Engineer: This site puts exposed valines and leucines right beside charged residues, so a binder must cover greasy surface without stranding charges. The target is a nitroreductase family deazaflavin-dependent oxidoreductase from unclassified Nocardioides, and the binder is a nanobody, numbered sequentially along its chain.

Target sequence: MITSRGAKSGKLRKNPVMRVEKDGVYAAVASKGGAPEHPEWYHNFLADPVVQLQDGPEPALYRARVAEGEERAEWWERAVAQYRPYASYQEKTDREIPVFLLEPVDG

Starting nanobody: QVQLQESGGGLVQAGGSLRLSCAASGSTISNRASGWYRQAPGKQREFVAISGKSQTDYAGSVKGRFTISRDNAKNTVYLQMNSLEPEDTAVYYCNVYRGIDEYWGQGTQVTVSA

The predicted pose of the binder on its target:
Amino acid sequence: MITSRGAKSGKLRKNPVMRVEKDGVYAAVASKGGAPEHPEWYHNFLADPVVQLQDGPEPALYRARVAEGEERAEWWERAVAQYRPYASYQEKTDREIPVFLLEPVDG
Amino acid sequence: QVQLQESGGGLVQAGGSLRLSCAASGSTISNRASGWYRQAPGKQREFVAISGKSQTDYAGSVKGRFTISRDNAKNTVYLQMNSLEPEDTAVYYCNVYRGIDEYWGQGTQVTVSA
Repeated sequence: MITSRGAKSGKLRKNPVMRVEKDGVYAAVASKGGAPEHPEWYHNFLADPVVQLQDGPEPALYRARVAEGEERAEWWERAVAQYRPYASYQEKTDREIPVFLLEPVDG
Repeated sequence: QVQLQESGGGLVQAGGSLRLSCAASGSTISNRASGWYRQAPGKQREFVAISGKSQTDYAGSVKGRFTISRDNAKNTVYLQMNSLEPEDTAVYYCNVYRGIDEYWGQGTQVTVSA
């Protein structure tokens, strides 16, 4: 579960996402089921990249950034391995589906 | 409960510098993530910088010009702003996290004139 601040409203928004993780870093895949537009939370993450992520009993703070190049390719393959429909979603749209990486914020 | 007070804002000419301070009371900030955001008139609040225990990150528009720092002895977070541009004009807010809880200051106005 990822909680982010809405870019327009300022209100907290909760978004369930597929669990894609390695070494404490999480990927959030902005697939929106292959829709032509990015999900609303994509814009929220760009406006405020400090998000809450809960994978277990307690949420923690993470910093979101967009993966690019070879890093994106590696995380995309990891995401598809976790949830094969992501490959089909990419085929449905002309946009390259963004992959955010969430890294823990100390504190 | 953490209380935050920003100071150091003001009017500065383009190319100038300012240092903002965010004094915290009610809890220490040495083991907490702290950040700066800004809001220009008619725009949404935007991320500027975050500093954790071992990591620091900046919005792309300010990277290389702004530096977040902290003085744990004074329980204070700073934002050094160099090479200021008119587009940096905004109300600047600091925040501190206690776990996932967010604490915010009142804001301090920064105005950069051409």

Analyst: All structures and outcomes here are computed, with each change's effect inferred from a modelled interface rather than measured. Each step is compared with the template, the best design so far. Substitutions are always in the nanobody.

Engineer: Judge Ile50→Trp/Gln55→Ile/Asp57→Glu: does predicted binding drop?

Analyst: Yes, it drops. In the template's CDR2, Ile50 rests on target Val50 and Val105, Gln55 grazes the target's tail, and Asp57 pairs with target Arg63. The variant has no reliable pose. Tryptophan may be too bulky, but the three effects can't be separated.

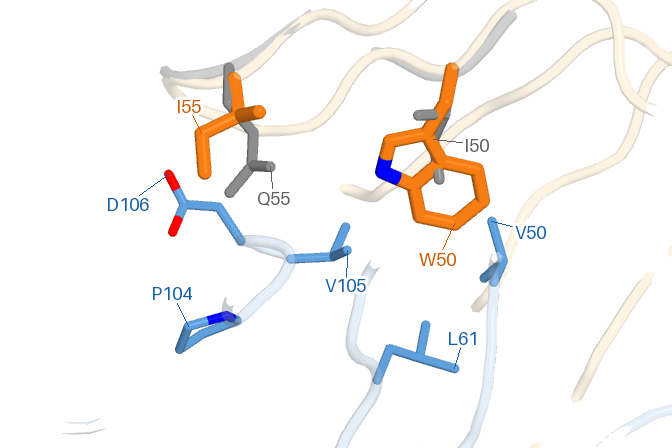
Ile50→Trp/Gln55→Ile overlaid on the template's pose near target Val50 and Val105, with old side chains gray, new ones orange and target residues blue. The close-ups each come from a single predicted structure, whose polar contacts are dashed; some don't hold up in repeat predictions, and the text doesn't count them.

Engineer: Quick check on Arg32→Phe/Ser54→Gln/Tyr97→Leu: predicted gain, loss, or wash?

Analyst: Loss. Template Ser54 hydrogen-bonds to target Asp106, Tyr97 in CDR3 covers target Val50 and Leu61, and Arg32 is peripheral. The variant finds no convincing placement, perhaps because a small donor and a broad ring go together.

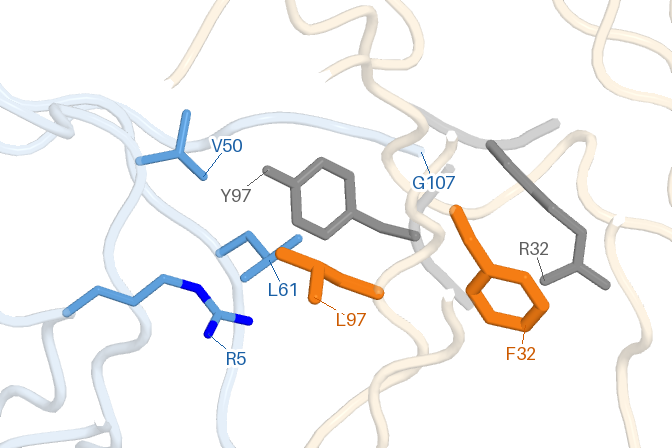
Tyr97→Leu/Arg32→Phe with target Arg5, Val50, Leu61 and Gly107.

Engineer: Classify the predicted effect of Ala33→Asn/Ile100→Trp/Glu102→Asp on binding.

Analyst: Decreased. Template Ala33 skims the tail, Ile100 lies against target Gln52, Pro59 and Ala60, and Glu102 forms a salt bridge with target Arg5. Two side chains grow and the acid shortens, but without a trustworthy pose the cause stays open.

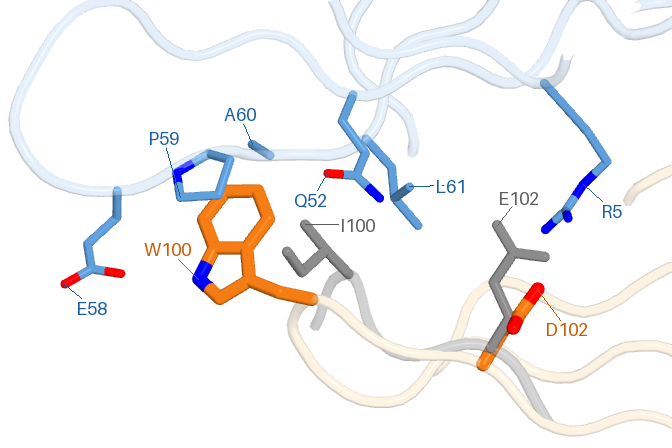
Ile100→Trp/Glu102→Asp overlaid on the template's pose near target Arg5, Gln52 and Pro59.

Engineer: Does predicted binding fall with Gly52→Lys/Ser54→Tyr/Tyr97→Arg?

Analyst: Yes, and the pose is again uncertain. Larger residues replace Gly52 and Ser54 beside target Asp106, while a charge replaces the ring over target Val50 and Leu61. Either crowding or a buried charge could be responsible.

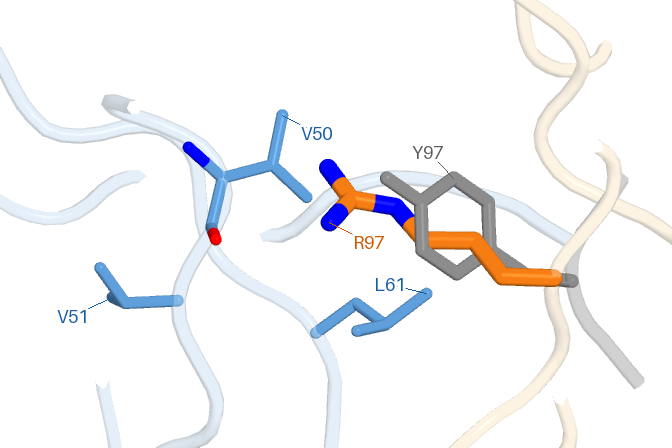
Tyr97→Arg overlaid on the template's pose near target Val50, Val51 and Leu61.

Engineer: Ile50→Ala/Lys53→Phe/Gln55→Met: gain, loss, or wash in the model?

Analyst: Loss, with no dependable pose. Alanine offers less than Ile50 to the target's two valines, and phenylalanine removes the positive charge Lys53 holds against target Asp106. Neither is isolated, nor is Met55.

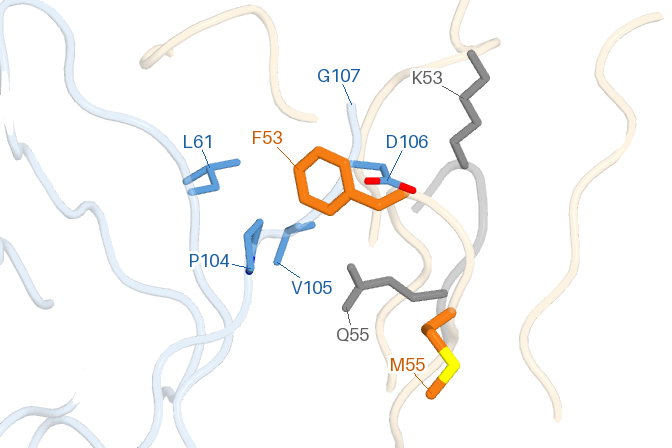
Lys53→Phe/Gln55→Met overlaid on the template's pose near target Pro104, Val105 and Asp106.

Engineer: How would you classify predicted binding with Asp57→Tyr?

Analyst: Greatly increased, and this becomes the template. Asp57 engages only target Arg63. Tyrosine gives up that salt bridge, but lies against target Arg63, Glu103, Pro104 and Val105 and hydrogen-bonds to the Pro104 backbone. The backbone of nanobody Tyr58 also gains a bond to Arg63. A broad ring with a polar tip apparently outweighs an exposed ion pair, which competes with water.

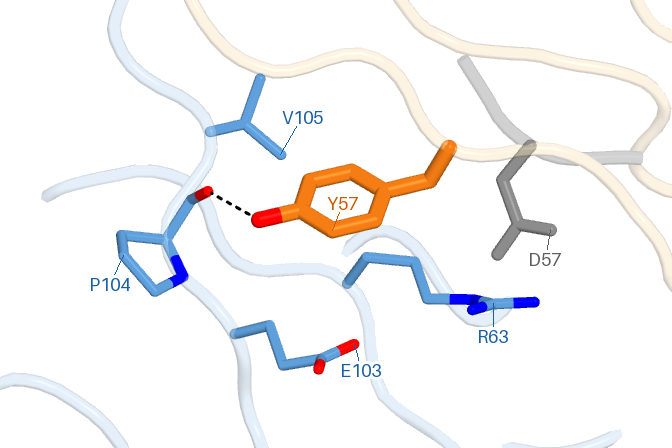
Asp57→Tyr with target Arg63, Glu103, Pro104 and Val105.

Engineer: Judge Lys53→Arg/Gln55→Met/Ile100→Phe: does modelled binding drop?

Analyst: No, it climbs, and all three carry forward. Ile100 by now rests only on target Gln52. Phe100 nestles among target Thr3, Ser4, Arg5, Leu12, Val50, Val51, Gln52 and Leu61, adding a backbone hydrogen bond to Arg5. Arg53 adds a hydrogen bond to target Asp106, and Met55 adds packing there. The ring's wider coverage is a plausible explanation, though it isn't isolated.

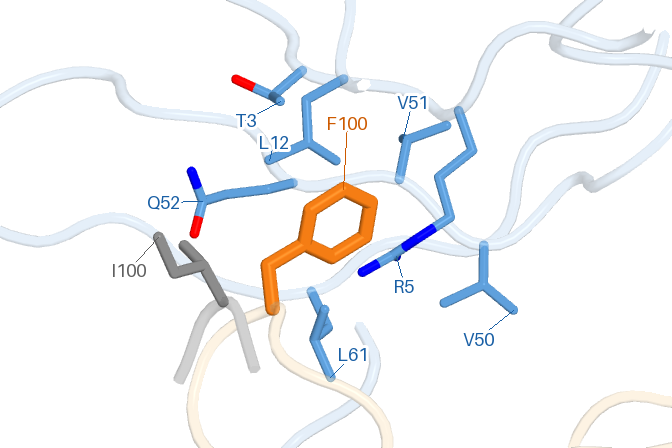
Ile100→Phe with target Thr3, Arg5, Leu12, Val50, Val51, Gln52 and Leu61.

Engineer: Quick check on Ala33→Trp: predicted gain, loss, or wash?

Analyst: A heavy loss. Ala33 in CDR1 sits against the target's terminal Gly107, and the variant has no credible pose. There is probably no room for an indole beside the tail.

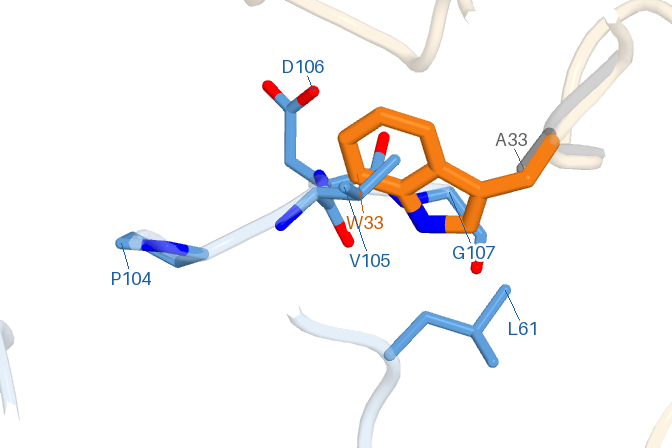
Ala33→Trp overlaid on the template's pose near target Val105, Asp106 and Gly107.

Engineer: Classify the expected effect of Asp101→Thr on binding.

Analyst: Essentially unchanged, so the template stays. Both residues only brush target Arg5, suggesting this CDR3 charge contributes little.

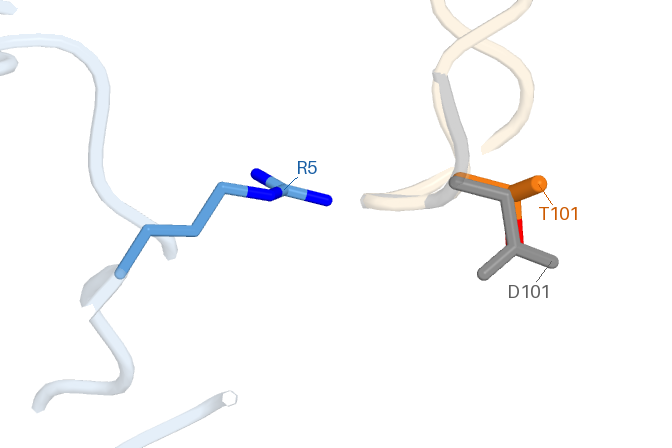
Asp101→Thr with target Arg5.

Engineer: Does predicted binding drop with Arg53→Lys/Tyr57→Asn/Phe100→Ile?

Analyst: Yes, and the pose shifts. Lys53 still holds target Asp106. Asn57 hydrogen-bonds to target Arg63 but loses the ring's contacts with Glu103 through Val105, while Ile100 retreats to target Gln52, Pro59 and Ala60. That fits the rings mattering, without apportioning the loss.

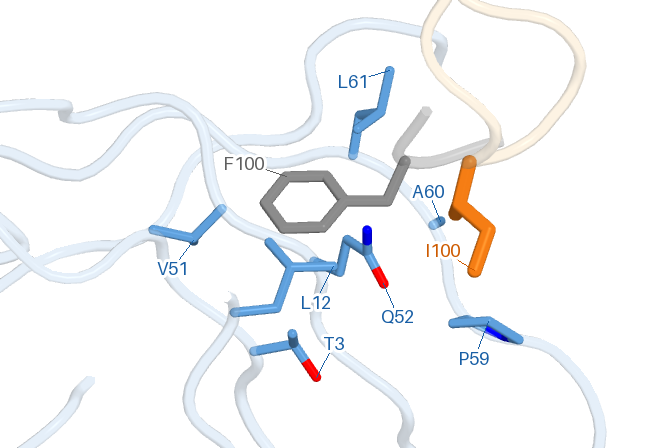
Phe100→Ile with target Thr3, Leu12, Gln52, Pro59, Ala60 and Leu61.

Engineer: Asn31→Tyr/Ser54→Gly/Tyr58→Phe: modelled gain, loss, or wash?

Analyst: Loss. Tyr31, replacing a marginal residue, makes no lasting contact, and Phe58 keeps the backbone bond to target Arg63. Gly54 loses serine's bonds to target Asp106. The pose moves, and nanobody Arg53 loses its hydrogen bonds there too, although nanobody Arg32 gains a salt bridge. I suspect the missing serine, but it doesn't change alone.

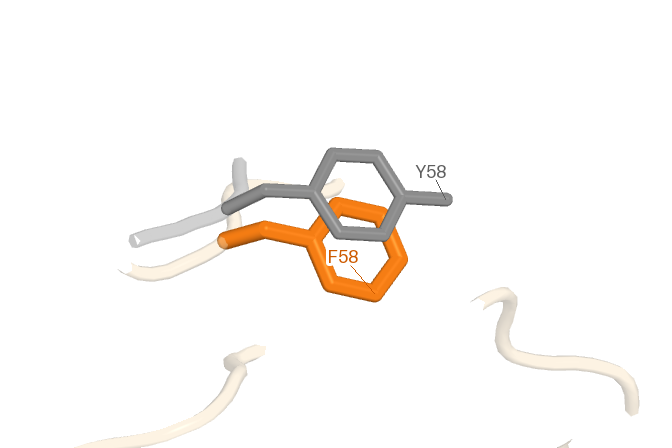
Tyr58→Phe, with no target residue near enough to draw.

Engineer: Classify predicted binding with Asn31→Asp.

Analyst: About unchanged, and it isn't kept. Either residue only grazes target Gly107, so this edge seems to tolerate the charge. Nanobody Phe100 loses contact with target Val50 at no evident cost.

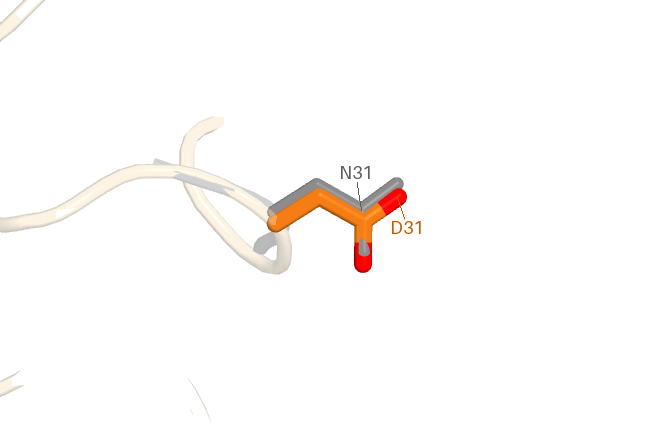
Asn31→Asp, with no target residue within drawing range.

Engineer: Judge Arg53→Lys/Tyr58→His/Glu102→Arg: does predicted binding drop?

Analyst: No, it climbs, giving a new template. Lys53 and His58 preserve their predecessors' contacts. Glu102 pairs with target Arg5 but sits near the like charge of target Asp48. Arg102 reverses that, bridging to Asp48 while packing against the similarly charged Arg5. Asp48 may be the better partner, though the contacts alone don't show why, and His58 could contribute.

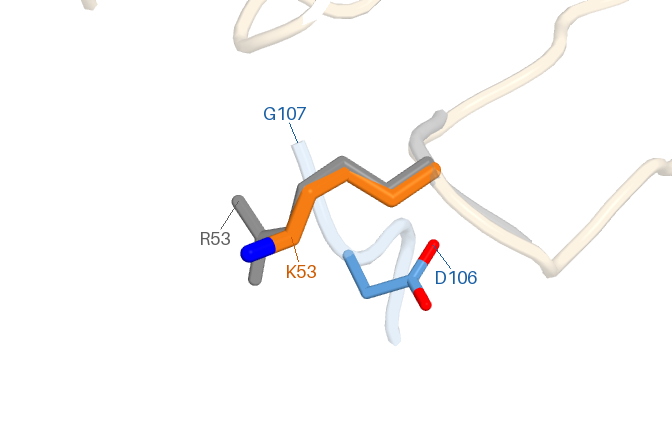
Arg53→Lys with target Asp106 and Gly107.

Engineer: Quick check on Gly52→Arg: predicted gain, loss, or wash?

Analyst: A large loss. Gly52 only skirts the tail. Arginine gains a salt bridge with target Asp106 and packs against target Val105, but the pose shifts and nanobody Lys53 loses its whole hold on Asp106. The added side chain seems to displace a better arrangement.

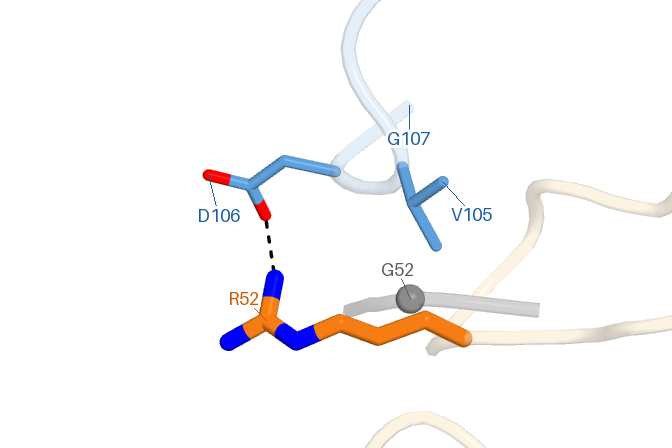
Gly52→Arg with target Val105, Asp106 and Gly107.

Engineer: Classify the modelled effect of Met55→Gln on binding.

Analyst: Roughly unchanged, so Met55 stays. Glutamine gives up methionine's packing and backbone bond with target Asp106 and merely brushes target Pro104. Those contacts appear dispensable.

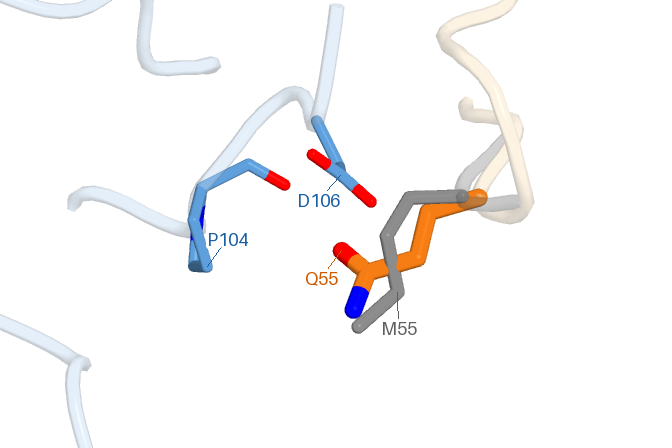
Met55→Gln with target Pro104 and Asp106.

Engineer: Does predicted binding drop with Lys53→Arg?

Analyst: No, it holds steady, and Lys53 stays. Both make the same contacts with target Asp106, with hydrogen bonds through the backbone. This and the previous step indirectly point to Phe100 for its trio's gain, and to His58 or Arg102 for theirs.

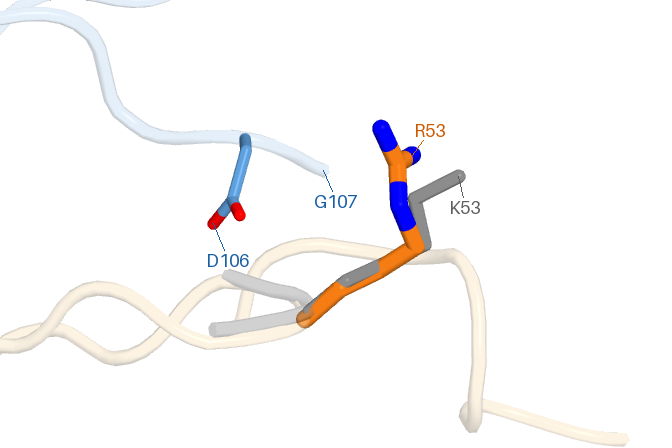
Lys53→Arg with target Asp106 and Gly107.

Engineer: Which design comes out best overall?

Analyst: The one carrying Gln55→Met/Asp57→Tyr/Tyr58→His/Ile100→Phe/Glu102→Arg. Its interface is confidently modelled, and its predicted binding is far better than the start's.

Final nanobody: QVQLQESGGGLVQAGGSLRLSCAASGSTISNRASGWYRQAPGKQREFVAISGKSMTYHAGSVKGRFTISRDNAKNTVYLQMNSLEPEDTAVYYCNVYRGFDRYWGQGTQVTVSA

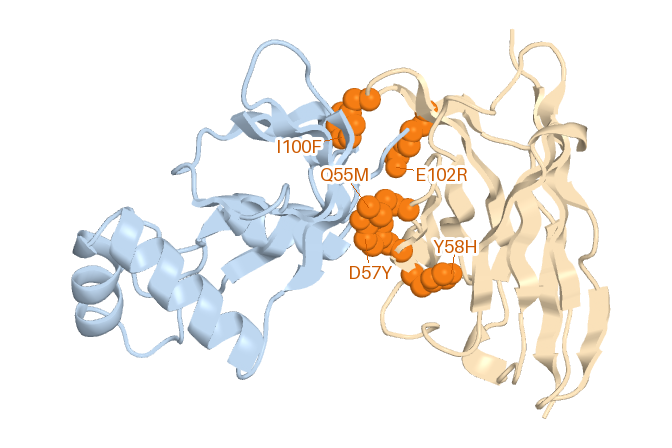
The final complex, with the target pale blue, the nanobody pale orange and side chains differing from the start as orange spheres.

Engineer: So what does this target want from a binder?

Analyst: The predictions favor two aromatic anchors: most clearly Tyr57 across target Arg63 and Glu103 through Val105, and probably Phe100 among target Arg5, Leu12, Val51 and Leu61. Nanobody Phe47, Ile50 and Tyr97 supply hydrophobic cover around target Val50, though none is tested alone. Target Asp106 is held by lysine or arginine at 53 and a small donor at 54. Target Asp48 takes a hydrogen bond from framework Tyr37 and appears to suit Arg102.

Positions 31, 55 and 101 tolerate the single substitutions tried. The predictions argue against bulk at 33 and 52, and against chasing a salt bridge at the expense of broad packing or backbone hydrogen bonds.